# Side-chain replacements in a minibinder against a ferritin family protein

The target was a ferritin family protein from a Clostridiales bacterium.

Target sequence: MGIQNYSYEDVVEYAVLIEQRGIKLYTRAAEGTKNEPARNILLHLAEQERKHEEYFLKLKENVHTGGSRKVDVEDETIGYLSALAKSEIFPDSEDSFQERFKTLKDVVDFGKQAEKDSILFYNELITLGWDERTKDILRAIIREEKKHLVQLAELNELIAERDIYY

Starting binder sequence: GPRLISKKEMLEFFKKNFGQYLTEEEIKMVEKIIEQYYRENGEDGEYVEVEDEGQLQDVAFAILRGFLEWRRRERQ

Co-folded model of the target and the binder:
């Protein structure tokens, strides 16, 4: 039906999953490349996503120890959040990863989509009755995700001009 | 902690991350963009303070953005 009782812990877990997806992408791409500048950029992006994961893990712990609060939210909204958090299944093996991500551009394109999904997710998440302190932190995270999207787009533009030599 | 990054250090860092995608002429243009960035954002136009490696990367991307904007304009 239309509305169900979900805990804040449930929705924070989706935020953890989204951040873990980004960390996994950037870390695996950095480990797989022999291009030192690309590795440095990918490791930096992974570290930024790791800071977000740390925040959400602490937020999850805080909502758990403070007693489970319930969120009055539509089933469609929970489904939307779930779909965004699980929108792409990462390759489980080195062979699957190499088959999916053959070029740096493949990784950048995937990362851009992941950042877009994160921005959509957090824009929906922020509406769920958080206090203003939590909303301010969510706004800062959204700002950082937008920065990552722009940086990936800029890197993609730079790479596209020099593809012949790489 | 916080570090003061000179224009020369910034150029070296920029080239480490992006240099393989640029010609020597394009690197010279990046030098001019770094000079402008430092005049607008730096300590006496000589140094930019960064808190960590991430902020250093963010500055390098801001310089890249300026370079890409210049290059797009040259091709119109």
């Amino acid at each position: 039906m239309g509305i169900q009782n979900y805990s804040y812990e449930d929705v924070v877990e989706y935020a953890v999953l989204i951040e873990q997806r980004g960390i996994k992408l950037y870390t695996r791409a950095a480990e797989g490349t022999k291009n030192e500048p690309a590795r440095n950029i990918l490791l930096h992006l992974a570290e930024q996503e790791r800071k977000h994961e740390e925040y959400f893990l602490k937020l999850k712990e805080n909502v758990h120890t403070g007693g489970s609060r319930k969120v009055d939210v539509e089933d469609e909204t929970i489904g939307y959040l779930s779909a965004l958090a699980k929108s792409e299944i990462f390759p489980d093996s080195e062979d699957s990863f190499q088959e999916r991500f053959k070029t740096l551009k493949d990784v950048v394109d995937f990362g851009k989509q992941a950042e877009k999904d994160s921005i959509l997710f957090y824009n929906e998440l922020i509406t769920l009755g958080w206090d203003e302190r939590t909303k301010d932190i969510l706004r800062a995270i959204i700002r950082e995700e937008k920065k990552h999207l722009v940086q990936l787009a800029e890197l993609n533009e730079l790479i596209a001009e020099r593809d012949i030599y790489y | 902690g916080p570090r003061l990054i000179s224009k020369k250090e910034m150029l070296e860092f920029f080239k480490k991350n992006f240099g393989q995608y640029l010609t020597e002429e394009e690197i010279k243009m990046v030098e001019k963009i770094i000079e402008q960035y430092y005049r607008e954002n730096g300590e006496d136009g000589e140094y930019v303070e960064v808190e960590d490696e991430g902020q250093l990367q963010d500055v390098a991307f801001a310089i890249l953005r300026g370079f890409l904007e210049w290059r797009r304009r040259e091709r119109q």

All structures and binding effects described here were predicted by computation, not measured.

## E69R

Predicted binding was far weaker with E69R than with the starting design, which remained the parent. E69, in the binder's third helix, had made no steady contact with the target, yet the variant could not be docked with confidence. The replacement reversed a charge, but the contacts did not explain why that mattered.

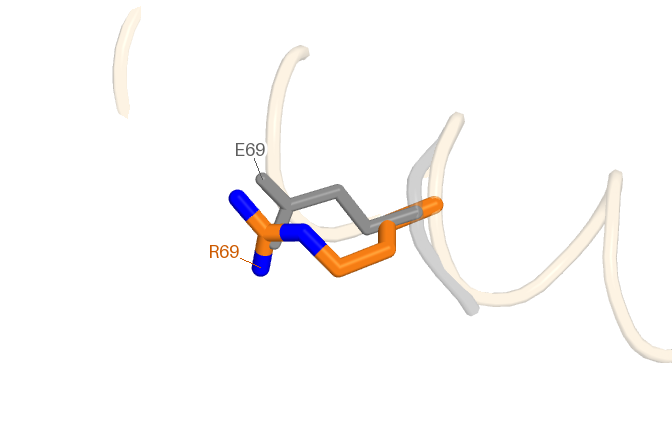
E69R overlaid on the parent's pose, with the old side chain gray and the new one orange; target residues, blue in these close-ups, are too distant to appear. In every panel, a dashed line is a polar contact in that particular model; the description keeps to bonds found in a majority of the models.

## F61E

F61E was expected to reduce affinity sharply. From the third helix, the binder's F61 had packed against target I41 and Q151, and the variant had no reliable binding position. Glutamate is costly to remove from water and probably substituted poorly for a ring resting beside a hydrophobic isoleucine.

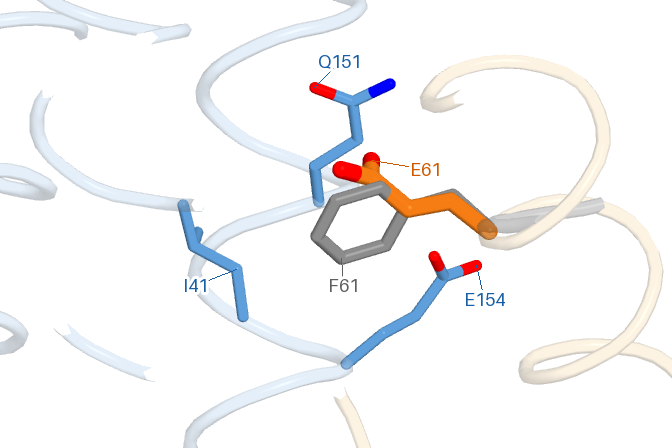
F61E overlaid on the parent's pose, with target I41, Q151 and E154.

## F18I+L22Y

F18I+L22Y was greatly inferior by the score. F18, in the binder's first helix, had packed on target I41 and L158, while L22, in the following loop, also met L158. No convincing complex emerged. Trading a ring for a branched chain, or adding a bulky ring in the loop, could each have disturbed this hydrophobic patch.

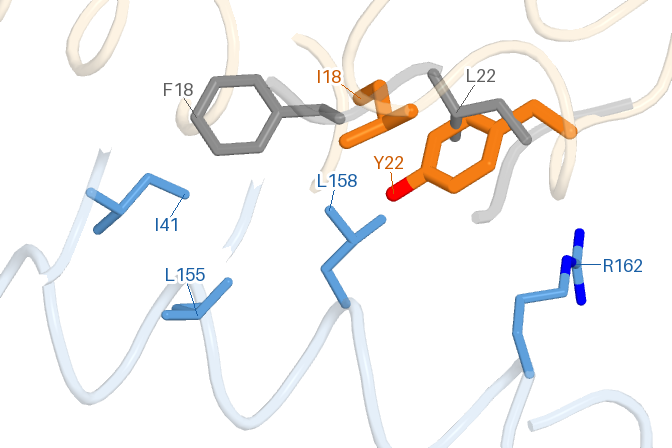
F18I+L22Y overlaid on the parent's pose, with target I41, L155, L158 and R162.

## Q57F+R71H

Q57F+R71H was predicted to improve binding and became the parent. Both replacements lay in the binder's third helix. Q57 had packed on target H44, whereas F57 reached both H44 and I41. H71 gave up the arginine's packing on target E161 and found no steady partner.

Elsewhere, binder Q20 gained packing on target P37, binder D52 formed a salt bridge with target K51, and binder F61 lost contact with I41. A phenyl ring plausibly suited the histidine and isoleucine, but neither replacement could be credited alone.

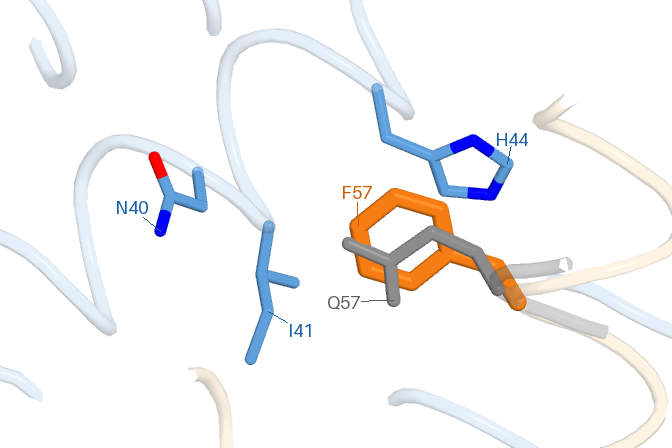
Q57F with target N40, I41 and H44.

## F18L+L22Y

With F18L+L22Y, predicted binding was much weaker than the parent's. Binder F18 had still packed on target I41 and L158, although L22 only grazed target L158 and R162. The variant's placement was uncertain. Leucine kept position 18 hydrophobic, but both variants at this position also carried L22Y, so the missing phenyl ring and the added tyrosine remained equally possible causes.

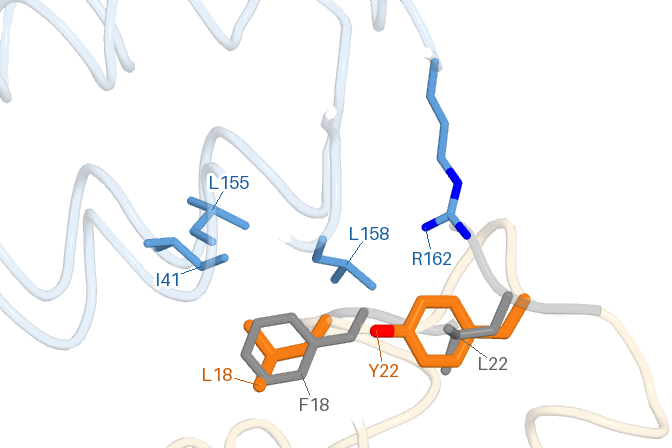
F18L+L22Y overlaid on the parent's pose, with target I41, L155, L158 and R162.

## L64I

L64I was expected to enhance affinity and was carried forward in the new parent. In the binder's third helix, L64 had packed on target E154 and L158, while I64 kept only L158. Binder F67 now also packed on L158, and binder N17 gained a hydrogen bond to target N40. Isoleucine has leucine's size but branches nearer the backbone, so the benefit may have come from a shape that let its neighbors settle against the target.

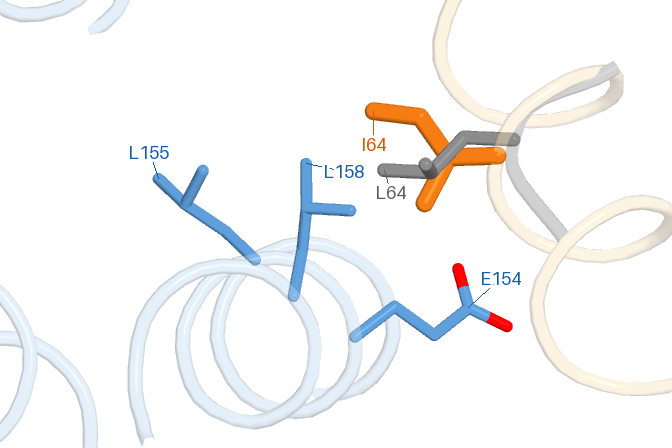
L64I with target E154, L155 and L158.

## Q20Y+G54N

Q20Y+G54N was predicted to be harmful, and the parent was kept. In the binder's first helix, Y20 retained the packing on target P37 but exchanged glutamine's hydrogen bond to target N35 for one to the backbone of target Y165. In the third helix, N54 packed on target H44 and Q48, which glycine had hardly reached. The salt bridge from binder D52 to target K51 disappeared. The new contacts apparently did not repay the lost ones.

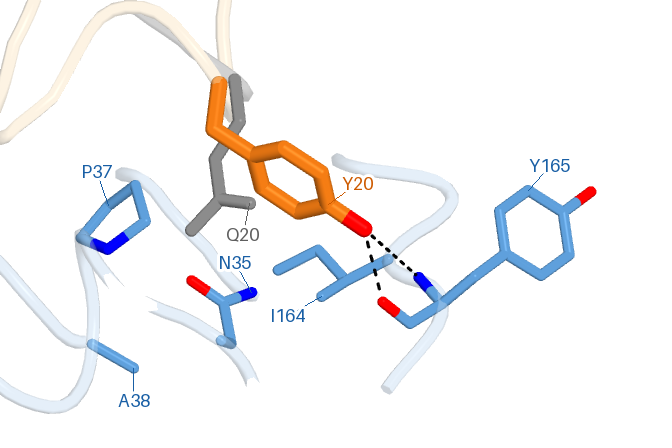
Q20Y with target N35, P37, A38, I164 and Y165.

## F57N+F61N

F57N+F61N was predicted to impair binding severely. The two phenylalanines, a turn apart on the binder's third helix, had packed on target H44 and Q151, respectively, and the variant could not be placed reliably. Asparagine is small, polar and a poor helix former, so both packing and helix stability may have suffered.

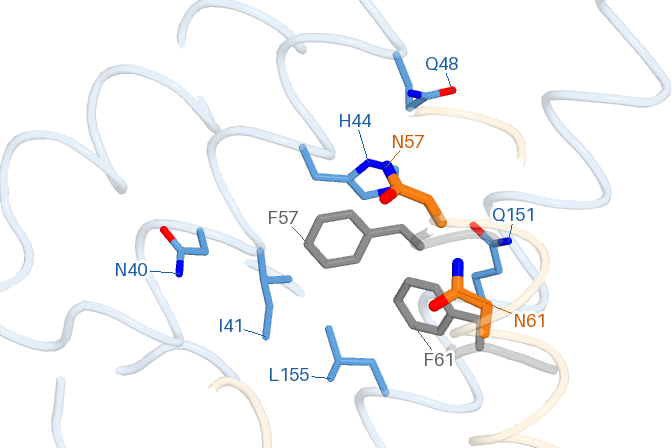
F57N+F61N overlaid on the parent's pose, with target N40, I41, H44, Q48, Q151 and L155.

## K16A+F61M

By the score, K16A+F61M was far inferior to the parent. K16, in the binder's first helix, had only brushed target P37 and N40, and A16 still brushed P37. M61 packed on target Q151 as F61 had, but binder Y21 lost its packing on target L158. These modest changes did not readily explain so large a drop. Flexible methionine may have supported the interface less well than a rigid ring, though K16A could also have contributed.

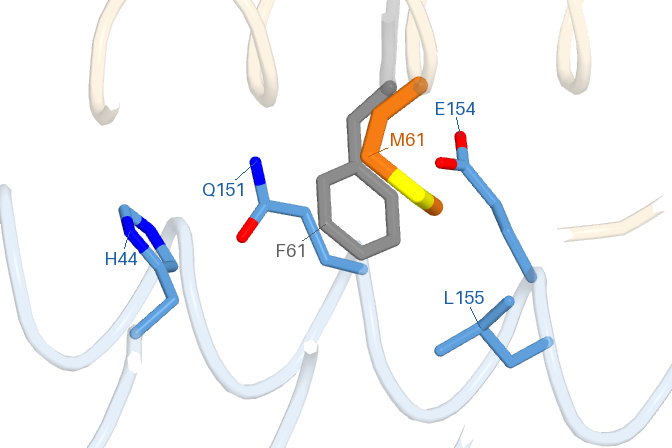
F61M with target H44, Q151, E154 and L155.

## D58S+L68I

A large loss of affinity was expected from D58S+L68I, both in the binder's third helix. D58 had packed against target K147, formed a salt bridge with it and hydrogen-bonded to target Q151. L68 had packed on target E154 and E157. The variant yielded no trustworthy arrangement. Serine could not supply the negative charge, and isoleucine might have fitted differently against the glutamates, but their effects were not separated.

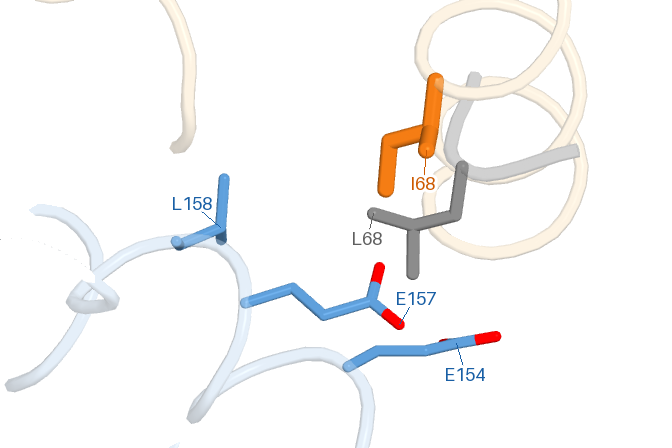
L68I with target E154, E157 and L158.

## R65E

R65E made predicted binding weaker. The binder's third-helix R65 had packed on target E154 and formed a salt bridge with it. The variant adopted a different pose, in which E65 hydrogen-bonded to target N156. Placing one negative charge opposite another probably disfavored the original arrangement.

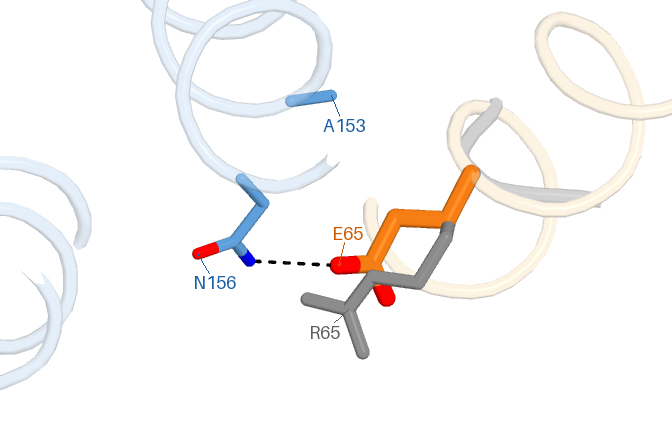
R65E with target A153 and N156, the parent overlaid on the variant's pose.

## E26D+F57I

E26D+F57I was predicted to be very harmful, although both positions kept their partners. In the binder's second helix, D26 still formed a salt bridge with target R162, and I57 still packed on target H44. The losses lay elsewhere: binder N17's hydrogen bond to target N40, binder Y21's packing on R162, and binder D52's salt bridge with target K51. Either shorter side chain may have shifted the binder enough to disturb these contacts.

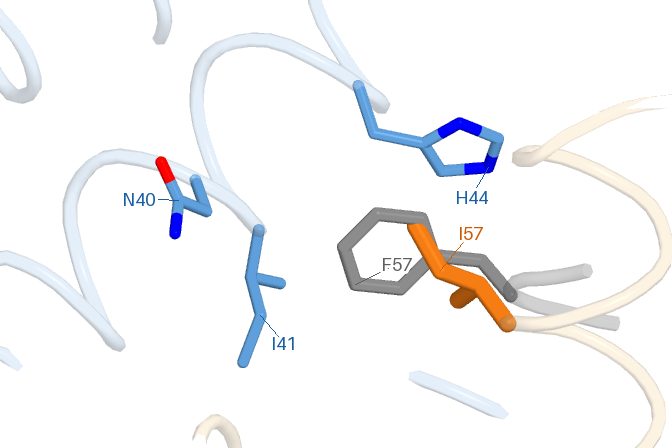
F57I with target N40, I41 and H44.

## F61Y+R72M

Predicted binding became far weaker with F61Y+R72M. On the binder's third helix, F61 had packed on target Q151 and R72 had formed a salt bridge with target E157. No dependable binding mode was found. Methionine removed the charge needed for that bridge, while tyrosine added a hydroxyl that might have lacked room or a partner. Either could have been responsible.

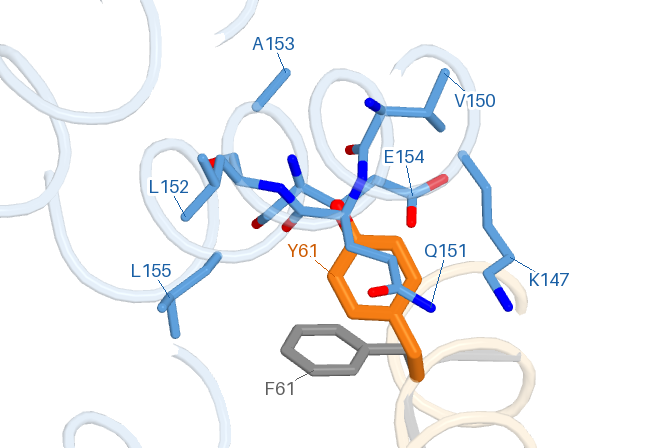
F61Y overlaid on the parent's pose, with target K147 and V150 through L155.

## F57G

F57G alone was expected to reduce affinity greatly. Glycine made no steady target contact where the ring had packed on H44. In the binder's first helix, F18 also lost target I41, and Q20 lost both target N35 and P37. The spread of these losses suggested that F57 helped seat the whole binder, although glycine's flexibility could also have loosened the third helix.

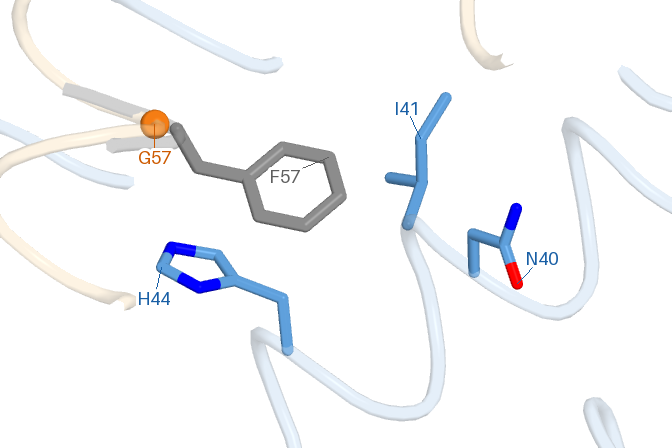
F57G with target N40, I41 and H44.

## L68Y

L68Y was predicted to impair binding substantially. Binder L68 had packed on target E154 and E157, whereas Y68 packed on E157 and L158 and hydrogen-bonded to the backbone of both. Binder L22 gained packing on L158, but binder F67 lost it, and the salt bridge from binder R72 to E157 broke. The larger ring seemed to have made its contacts at the expense of its neighbors.

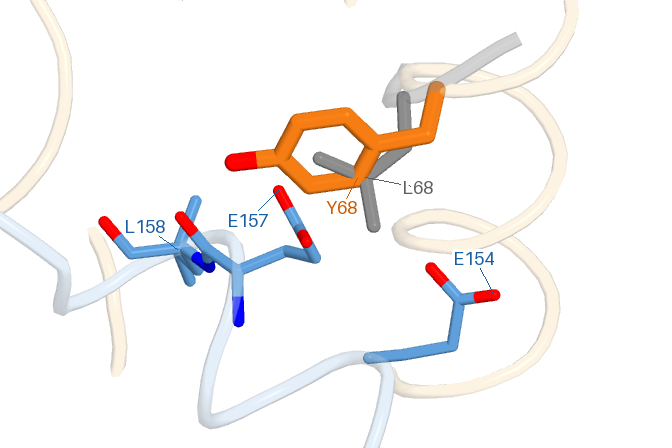
L68Y with target E154, E157 and L158.

## Q20E+F57Y

Q20E+F57Y proved much inferior by the score. Binder E20 kept the hydrogen bond to target N35 but no longer packed on target P37. Binder Y57 packed on target I41 and H44 and hydrogen-bonded to the backbone of target N40, while binder N17 lost its hydrogen bond to N40. The contacts alone hardly accounted for the size of the loss, which might have reflected the new charge, the new hydroxyl or both.

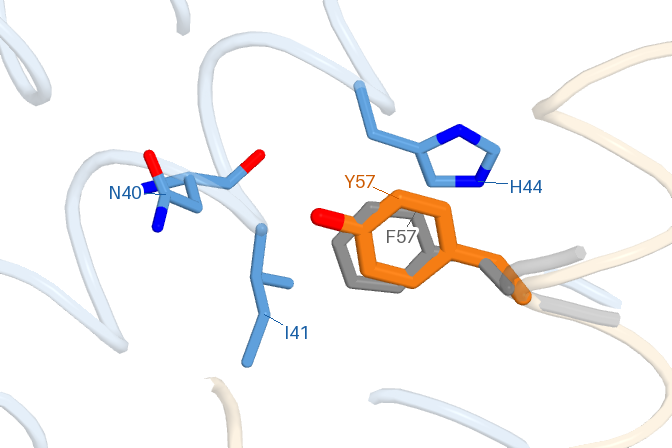
F57Y with target N40, I41 and H44.

## F18Y+Y21V

F18Y+Y21V was predicted to be strongly harmful. In the parent's first helix, F18 had packed on target I41 and L155. Y21 had packed on target L158, I159, R162 and I164 and made a backbone hydrogen bond with R162. The variant's position on the target was unresolved. Valine was probably too small to span that surface, and Y18 may have brought a hydroxyl into hydrophobic surroundings.

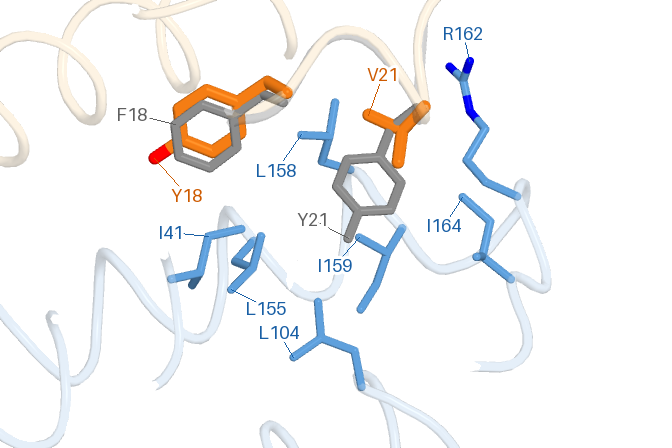
F18Y+Y21V overlaid on the parent's pose, with target I41, L104, L155, L158, I159, R162 and I164.

## R72H

With R72H, predicted binding was far weaker. Binder R72 had formed a salt bridge with target E157, whereas H72 held no steady target contact. Histidine is shorter than arginine and mostly uncharged at neutral pH. This single replacement suggested that reach and positive charge mattered here, consistent with the earlier variant containing R72M.

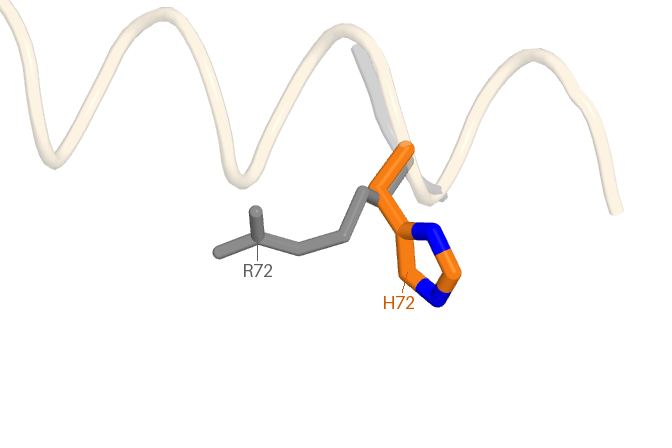
R72H, with the parent overlaid on the variant's pose and no target residue near enough to be drawn.

## The final design

The best design overall carried Q57F+L64I+R71H. Its predicted binding was far stronger than that of the starting design, and its interface was modelled with confidence.

Final binder sequence: GPRLISKKEMLEFFKKNFGQYLTEEEIKMVEKIIEQYYRENGEDGEYVEVEDEGQLFDVAFAIIRGFLEWHRRERQ

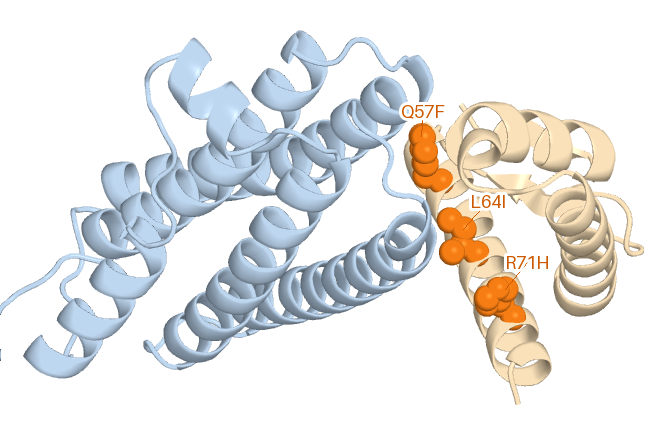
The final complex, with the target pale blue, the binder pale orange and the side chains that differ from the start shown as orange spheres.

## What the target wants from a binder

The predictions favored closely fitted hydrophobic side chains over target I41, L155, L158 and I159, supplied by binder F18, Y21, I64 and F67. They also favored phenylalanines at binder positions 57 and 61, against target H44 and Q151, and leucine at 68, against target E154 and E157. Single replacements supported F57, F61, I64 and L68, whereas F18 and Y21 were changed only in pairs.

Around this packing, the predictions favored complementary charges. Binder R65, R72 and R75 met target E154, E157 and E161, while binder E26, D52 and D58 met target R162, K51 and K147. Of these, only R65 and R72 were tested alone. Binder N17 and Q20 added hydrogen bonds to target N40 and N35.

The predictions argued against removing the ring at binder position 57, putting a negative charge at 61 or 65, substituting a bulky tyrosine at 68, and giving up arginine at 72. They also disfavored arginine at 69, even though the original glutamate had no steady target contact. New hydrogen bonds were a poor guide to predicted affinity when established contacts were lost along the way.